# Mutations in a minibinder against a bacterial nucleotidyltransferase

A phenylalanine stands out among the many charged side chains on one helical face of the target, a bacterial nucleotidyltransferase. An 82-residue minibinder is modelled against this face. All structures and binding effects described here are computed predictions, not experimental results.

Target sequence: MSKERFAERQGDVRDSAARLAEAVAEPESELVRDATIQRFEFTFEVVWKALKLYLERQGHECGGPRPTLKKAFAENLISSPGEADVWLQMLEDRHLISHAYDEALARRIYRNIVADYAPLLSAMAARIQALNWN

Starting binder sequence: MSNLTPEKKAEVLALHDELVALAESGASPSVVYSVVKKLRFDYNYDAVEALIQEGKLEEFRAISLKMLDELDDEDDNGDDNQ

Backbone model:
Amino acid sequence: MSKERFAERQGDVRDSAARLAEAVAEPESELVRDATIQRFEFTFEVVWKALKLYLERQGHECGGPRPTLKKAFAENLISSPGEADVWLQMLEDRHLISHAYDEALARRIYRNIVADYAPLLSAMAARIQALNWN
Amino acid sequence: MSNLTPEKKAEVLALHDELVALAESGASPSVVYSVVKKLRFDYNYDAVEALIQEGKLEEFRAISLKMLDELDDEDDNGDDNQ
């Protein structure tokens, strides 16, 4: 993995997290809810994949999102057990989006994104900006 | 709030058609992903609304995530997460 690719991924994380934060700040509507869920999905993906790239550069093995998040907690990129649990809840909701979509699920996941997920994703995006590839 | 104009909808759909064609032709993942990023970051809500109206949102999401995985495969080709 090149330094340039990681820098591009850092940018994608920053930009995606910013767009998610914009969506969360809008008054709820069907369109905003759909956009927020789509933005959450993409932001979660770019964030955990950026963590995977970084941790593997440091010599860890990270197979998929769950092992990546657990290693991120072990390496203090995720600060507390409580936050680690919320990250695992994000993963569960991300899987639910992929399996079935209905209005009740969309409303529930949207509320979770606004209340819990978007703030954690924004904080991690900032932390990822500060990571050194070396 | 929808601000989607017919002109913006046409732009989104043309970009999405380009995205699908590039992905199907085997264009490099970085080229395909640049179109993904334009739709996600430049068109924002207009892209979501237009793709929902045309029943193409799932196709866009699938291509987006696939290209992201393929961009990461320089060091991960063959999936070493065993």
């Amino acid at each position: 993995m090149s330094k340039e690719r990681f820098a591009e991924r850092q940018g994608d994380v920053r930009d995606s997290a910013a767009r998610l934060a914009e969506a969360v700040a809008e008054p709820e509507s069907e369109l905003v809810r759909d956009a927020t869920i789509q933005r959450f999905e993409f932001t979660f993906e770019v964030v955990w994949k950026a963590l995977k790239l970084y941790l593997e550069r440091q010599g860890h093995e990270c197979g998929g999102p769950r092992p990546t998040l657990k290693k991120a907690f072990a390496e203090n990129l995720i600060s507390s057990p409580g936050e680690a649990d919320v990250w695992l809840q994000m993963l569960e909701d991300r899987h639910l989006i992929s399996h079935a979509y209905d209005e009740a699920l969309a409303r529930r996941i949207y509320r979770n994104i606004v209340a819990d997920y978007a703030p954690l994703l924004s904080a991690m995006a900032a932390r990822i900006q500060a990571l050194n590839w070396n | 709030m929808s601000n989607l104009t017919p002109e913006k909808k046409a732009e989104v759909l043309a970009l999405h058609d380009e995205l699908v064609a590039l992905a199907e032709s085997g264009a490099s993942p970085s080229v395909v992903y640049s179109v993904v990023k334009k739709l996600r970051f430049d068109y924002n809500y207009d892209a979501v609304e237009a793709l929902i109206q045309e029943g193409k949102l799932e196709e866009f999401r699938a291509i987006s995530l696939k290209m992201l995985d393929e961009l990461d495969d320089e060091d991960d080709n063959g999936d070493d997460n065993q």

That phenylalanine, target F42, initially lies against Y33 and R40 of binder helix 2. Binder helix 3 covers target L31, D34 and A35, while helix 4 forms salt bridges with target R9, E41 and K49. Every mutation is in the binder, and each mutant is built from and compared with the best design so far.

## S30->R/Y43->M

With S30->R/Y43->M, the modelled interaction gets much stronger. S30, in helix 2, has no lasting contact, whereas the longer, positive arginine forms a salt bridge with target E8, despite lying near target R5. Loop position 43 has no steady partner as either tyrosine or methionine. Elsewhere, target R5 trades a backbone hydrogen bond with binder L71 for a salt bridge with binder D72, and binder L68 leaves target R9.

The arginine's charge pair is a plausible cause, but neither mutation is tested alone. Both are carried forward.

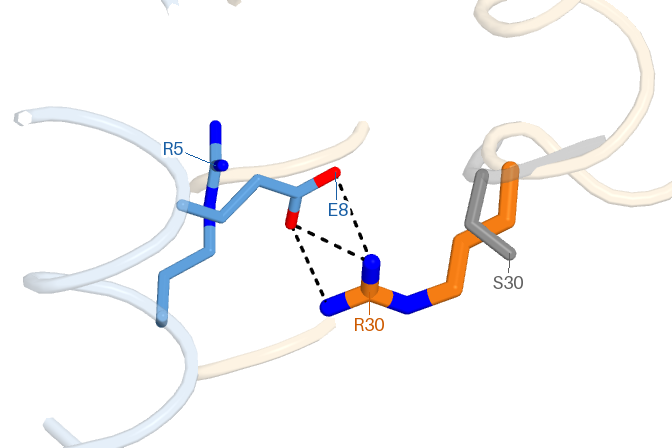
S30->R beside target R5 and E8, with the old side chain in gray, the new one in orange and target residues in blue. In every panel, a dashed line is a polar contact in that particular model; the discussion ignores those that don't recur across predictions.

## F60->I/D75->K

The mutant F60->I/D75->K underperforms badly in silico. F60, in helix 4, only grazes target Q38, while loop residue D75 rests against target R5 and forms a salt bridge with it. The mutant cannot be placed reliably on the target. Lysine could turn that attraction into repulsion, though losing the aromatic ring may also matter.

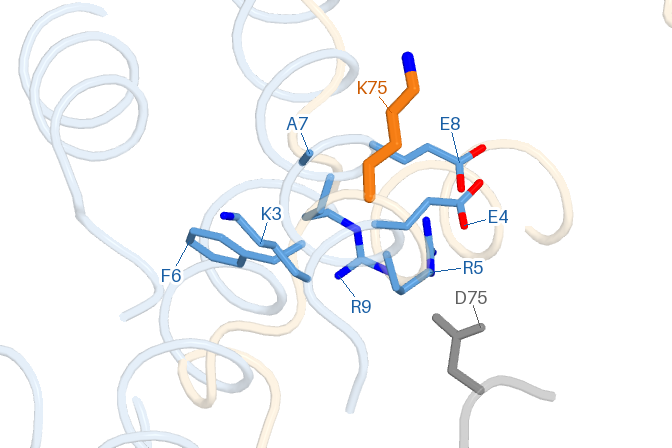
D75->K overlaid on the earlier pose, with target residues K3 through R9.

## R30->E/E49->D

R30->E/E49->D is predicted to be severely damaging. No dependable binding arrangement emerges, so only the old contacts offer clues. Glutamate at position 30 would face the like charge of target E8, the arginine's former partner. In helix 3, the shorter aspartate might also fail to reach target L31, which binder E49 touches.

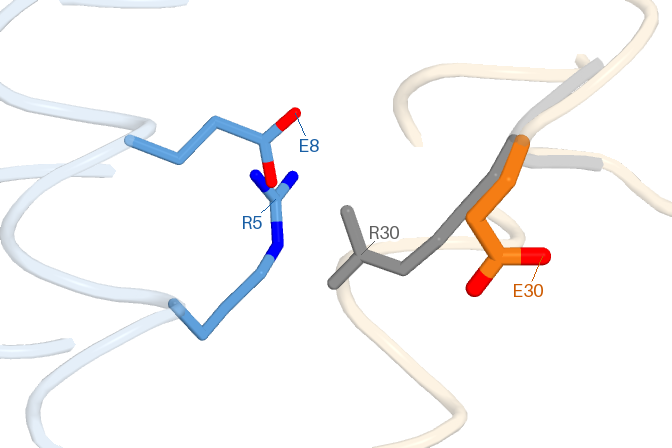
R30->E overlaid on the earlier pose, near target R5 and E8.

## R40->H

R40->H is expected to hurt considerably. Like arginine, histidine lies against target F42 from helix 2. It even adds a hydrogen bond to target Q38, and binder Y45 gains contact with target R39. These contacts do not explain the loss, although histidine's shorter reach and mostly neutral state may contribute.

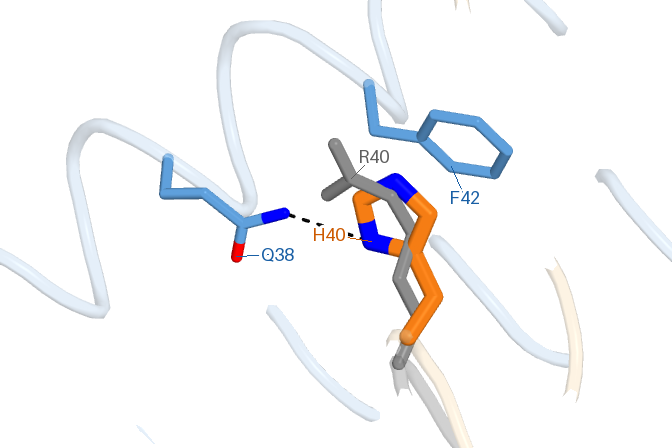
R40->H with target Q38 and F42.

## M1->F/Y33->K

The modelled interaction gets far weaker with M1->F/Y33->K, and the binder's placement becomes uncertain. Y33, in helix 2, normally hydrogen-bonds to target D12 and lays its ring against target D12 and F42. Lysine could pair with the aspartate but has no flat face for the phenylalanine. The terminal M1 only brushes the target from E26 to L31, making position 33 the likelier, though unproven, cause.

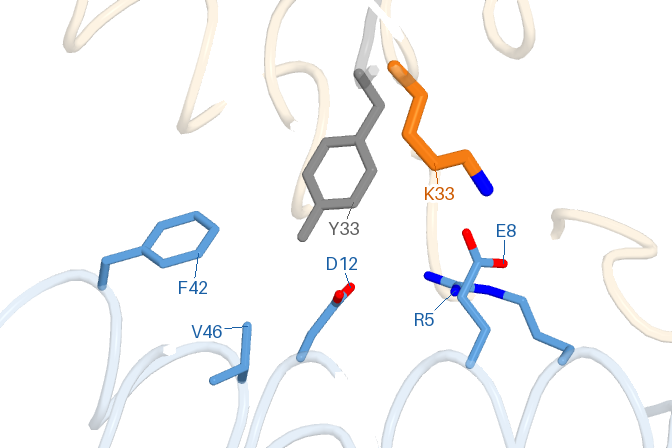
Y33->K overlaid on the earlier pose, among target E8, D12, F42 and V46.

## N44->D

In silico, N44->D underperforms by a wide margin. The loop asparagine hydrogen-bonds to target R39, and the mutant has no trustworthy pose. Aspartate would seem a natural partner for arginine, so the old contact leaves this result unexplained.

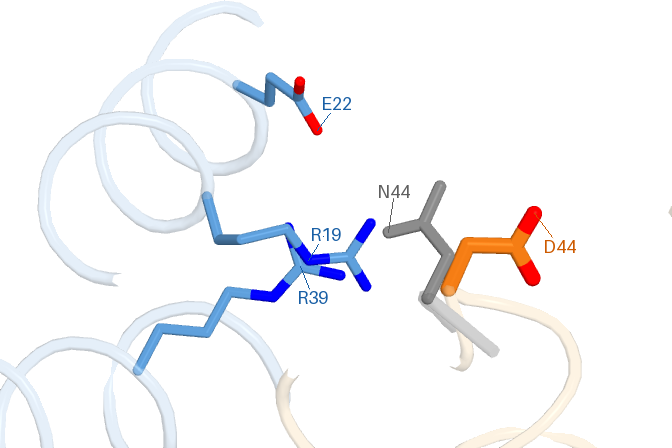
N44->D near target R19, E22 and R39.

## R40->F

R40->F is predicted to be highly damaging. The new ring keeps the contact with target F42 and spreads onto target Q38 and R39, while binder L68 moves from target E45 to F42. Broader packing apparently cannot replace arginine, perhaps because its flexible stem and charged tip better suit the polar surroundings.

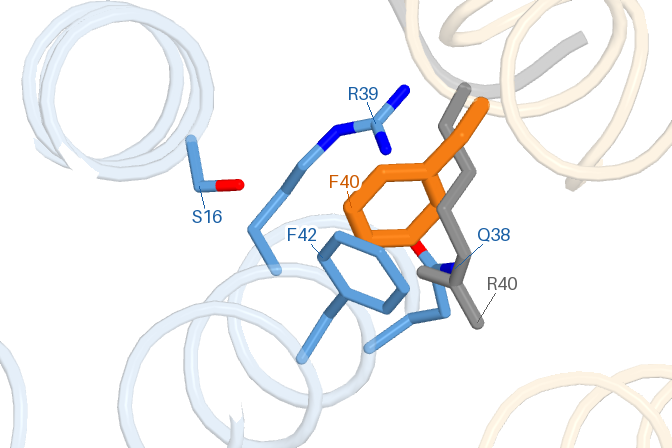
R40->F among target S16, Q38, R39 and F42.

## R40->Y/N44->P

With R40->Y/N44->P, the modelled interaction gets weaker. Tyrosine retains the contact with target F42 and adds packing and a hydrogen bond to target Q38. Proline gives up the asparagine's amide and leans on target R19, and both new residues have backbone hydrogen bonds with target R39. The added contacts do not account for the decline, which could reflect the missing arginine, a stiffer loop or both.

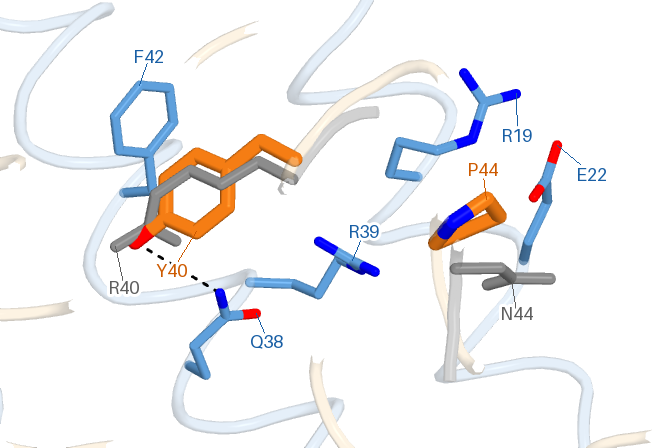
R40->Y/N44->P with target R19, E22, Q38, R39 and F42.

## M1->Q/S2->H

M1->Q/S2->H is expected to hurt greatly. At the binder's N terminus, M1 only skims target E26, P27, S29 and L31, and S2 has no stable contact. The mutant yields no reliable complex, a result that such marginal contacts cannot explain.

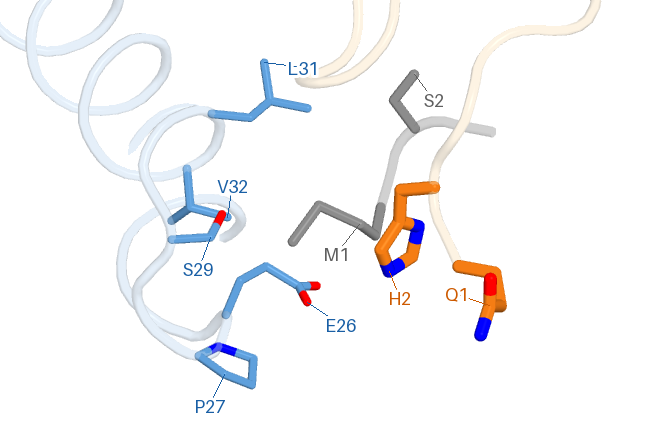
M1->Q/S2->H overlaid on the earlier pose, near target E26, P27, S29 and L31.

## R40->K/F41->M

The pair R40->K/F41->M sharply underperforms in silico and leaves the pose unresolved. Both original helix 2 residues touch target F42, and F41 also covers target D15 and S16, with a backbone hydrogen bond to target R19. Lysine preserves charge and methionine preserves hydrophobicity, but each replaces a flat group with a flexible chain. Shape may therefore matter at one or both positions.

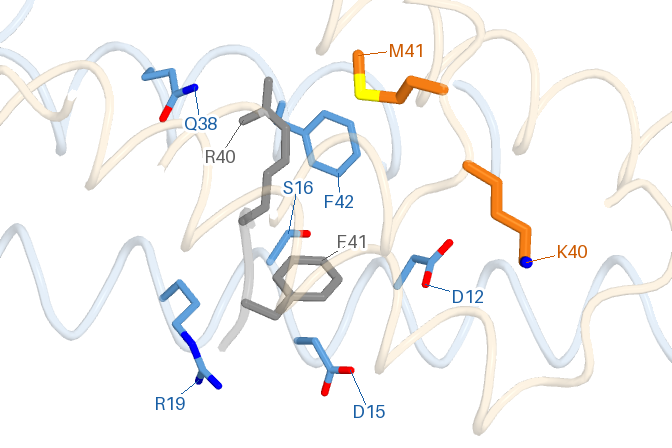
R40->K/F41->M overlaid on the earlier pose, with target D15, S16, R19, Q38 and F42.

## K37->R

K37->R is predicted to be damaging. From helix 2, lysine forms salt bridges with both target E8 and D12, whereas arginine keeps only the one with D12. The bulkier group may fit less well between the acids. Elsewhere, binder N44 loses its hydrogen bond to target R39, binder E49 replaces V48 against target A35, and binder Q53 meets target L31.

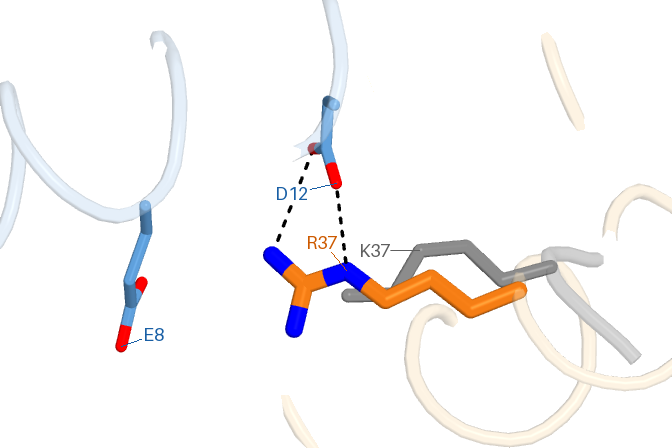
K37->R beside target E8 and D12.

## R40->A

R40->A makes the modelled interaction much weaker. Alanine no longer reaches target F42 and scarcely meets target Q38. Binder V36 picks up target F42 and binder V48 meets target D34, but the salt bridge between binder D72 and target R5 disappears. Nearby residues seem unable to make up for the long arginine side chain.

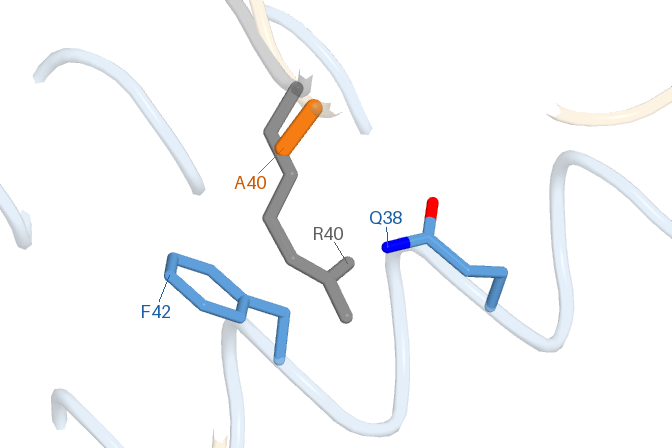
R40->A with target Q38 and F42.

## E49->F

E49->F is expected to hurt substantially. Glutamate in helix 3 sits against target L31, so a hydrophobic replacement looks chemically reasonable, yet the mutant finds no convincing pose. The ring may be too bulky here, but the contacts do not establish a cause.

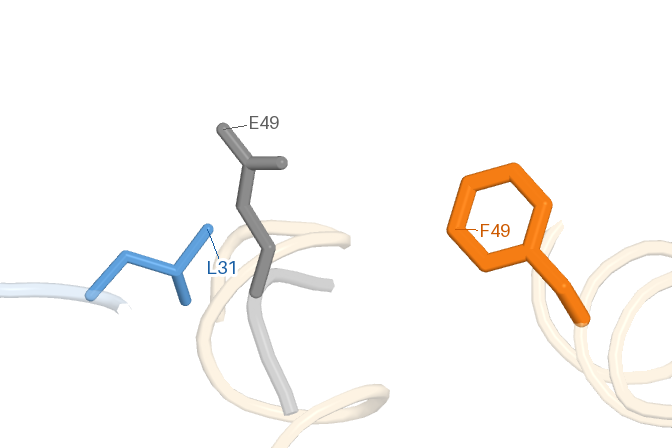
E49->F overlaid on the earlier pose, next to target L31.

## L57->G

The mutant L57->G far outperforms the best design so far in silico. Leucine in helix 4 makes only glancing contact with target Q38, whereas glycine forms a backbone hydrogen bond to it. The pose shifts, bringing binder V48 against target Q38 and R39, and binder E49 against target A35.

Removing the side chain probably lets the binder settle closer. The hydrogen bond from binder N44 to target R39 is lost, so it appears dispensable in this pose. L57->G is carried forward alongside S30->R/Y43->M.

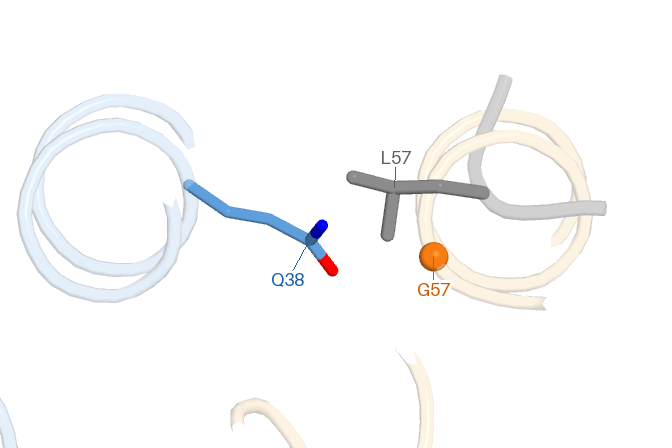
L57->G beside target Q38.

## R40->H on the design carrying G57

In this background, R40->H is again predicted to be severely damaging. Arginine now both hydrogen-bonds to target Q38 and lies against target F42, and histidine keeps only the latter contact. The packing just gained by binder V48 and E49 is lost, although binder V36 meets target F42 and binder Y45 meets target A35. Since histidine also fares poorly earlier, when it does bond to Q38, that bond is unlikely to be the whole explanation.

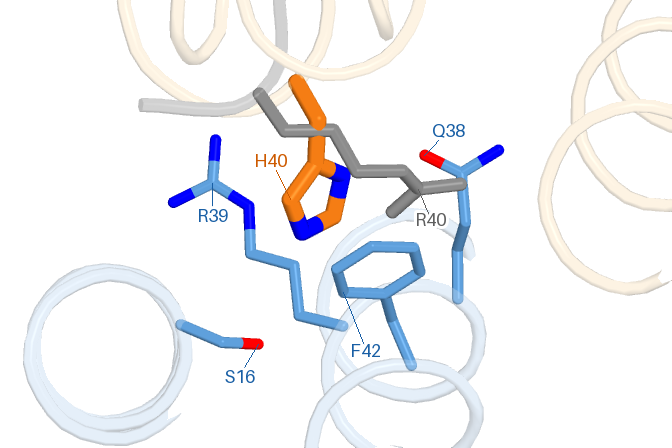
R40->H among target S16, Q38, R39 and F42.

## Y45->L

Y45->L is predicted to be tolerated, with essentially no change. The loop tyrosine has no persistent contact at this stage, while leucine touches target E22, A23 and E26 and makes a backbone hydrogen bond to target R39. These gains may be offset as binder E49 approaches the like charge of target E26 and binder D72 loses its backbone hydrogen bond to target R5. The mutation is not kept.

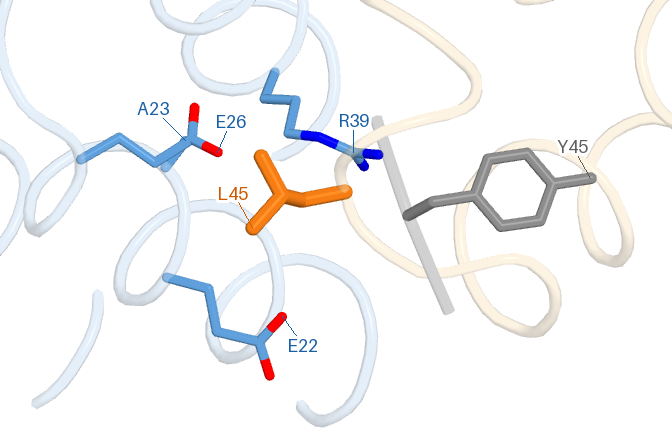
Y45->L with target E22, A23, E26 and R39, the old binder overlaid on the new pose.

## Y45->L/L71->Y

With Y45->L/L71->Y, the modelled interaction gets far weaker. L71, in helix 4, hardly reaches target R9, whereas tyrosine lies against target R5 and E8, hydrogen-bonding to E8 and, through backbone, to R5. Binder L45 touches only target A23. Binder V36 gains target F42, but binder R40, V48 and E49 lose their links to target Q38, R39 and A35, respectively.

Because Y45->L alone is neutral, the tyrosine is implicated, at least in this pairing. It may gain contacts at the edge of the site at the expense of the centre.

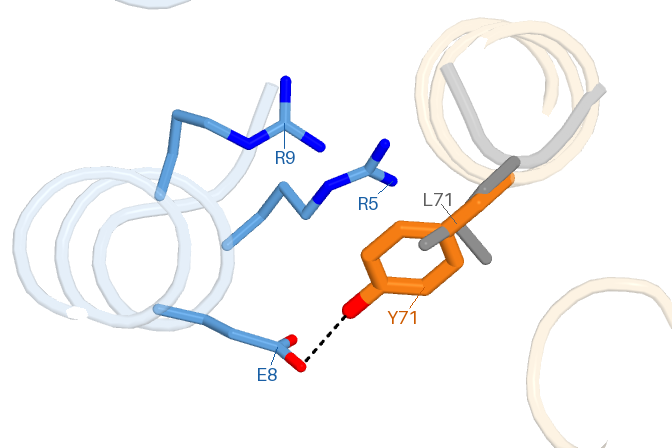
L71->Y near target R5, E8 and R9.

## R40->H/L71->Y

R40->H/L71->Y underperforms heavily in silico. Tyrosine again packs and hydrogen-bonds with target R5 and E8, while histidine holds target F42 but drops the bond to target Q38. Binder V36 and Y45 gain packing, yet binder V48 and E49 again lose target R39 and A35, and binder D72 loses its backbone bond to target R5. R40->H alone already carries a large predicted penalty, and the tyrosine does not rescue it.

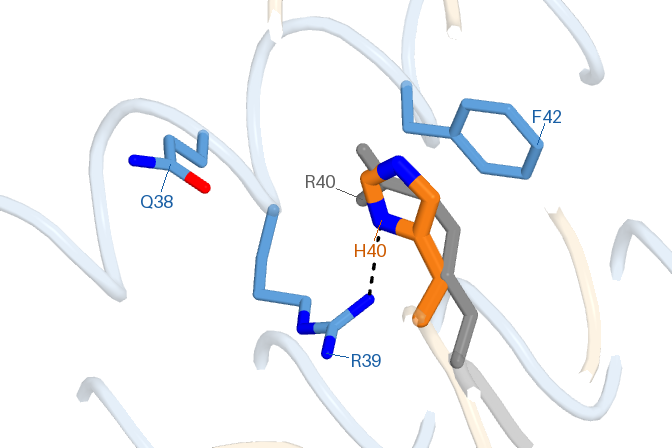
R40->H with target Q38, R39 and F42.

## The resulting design and the target's preferences

The best design overall carries S30->R/Y43->M/L57->G. It far outperforms the starting binder in silico, and its interface is predicted with confidence.

Final binder sequence: MSNLTPEKKAEVLALHDELVALAESGASPRVVYSVVKKLRFDMNYDAVEALIQEGKGEEFRAISLKMLDELDDEDDNGDDNQ

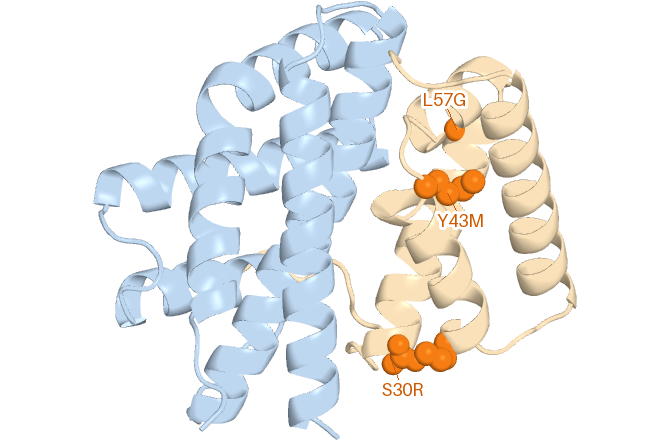
The whole final complex, with the target in pale blue, the binder in pale orange and side chains that differ from the start as orange spheres.

The predictions favor a binder that surrounds target F42 with aromatic rings at positions 33 and 41, leucine at 68 and arginine at 40. The evidence is clearest for the arginine, since histidine, phenylalanine and alanine each do much worse as single mutations. The rings are changed only in double mutants, and L68 is supported by its contacts alone.

Around this centre, the models favor complementary charges. Binder R30 faces target E8, and position 37 spans target E8 and D12, preferring lysine to arginine. Binder R61 pairs with target E41, while binder D69 and D72 meet the basic patch at target K49 and R9. Near target Q38, glycine at 57 is preferred to leucine, apparently helping binder V48 and E49 settle against the target helix.

The predictions argue against replacing R40, putting aspartate at 44 or phenylalanine at 49 and, on evidence from double mutants only, reversing the charge at 30 or 75 or placing tyrosine at 71. They favor preserving the fit around target A35, Q38, R39 and F42 over adding contacts at the rim.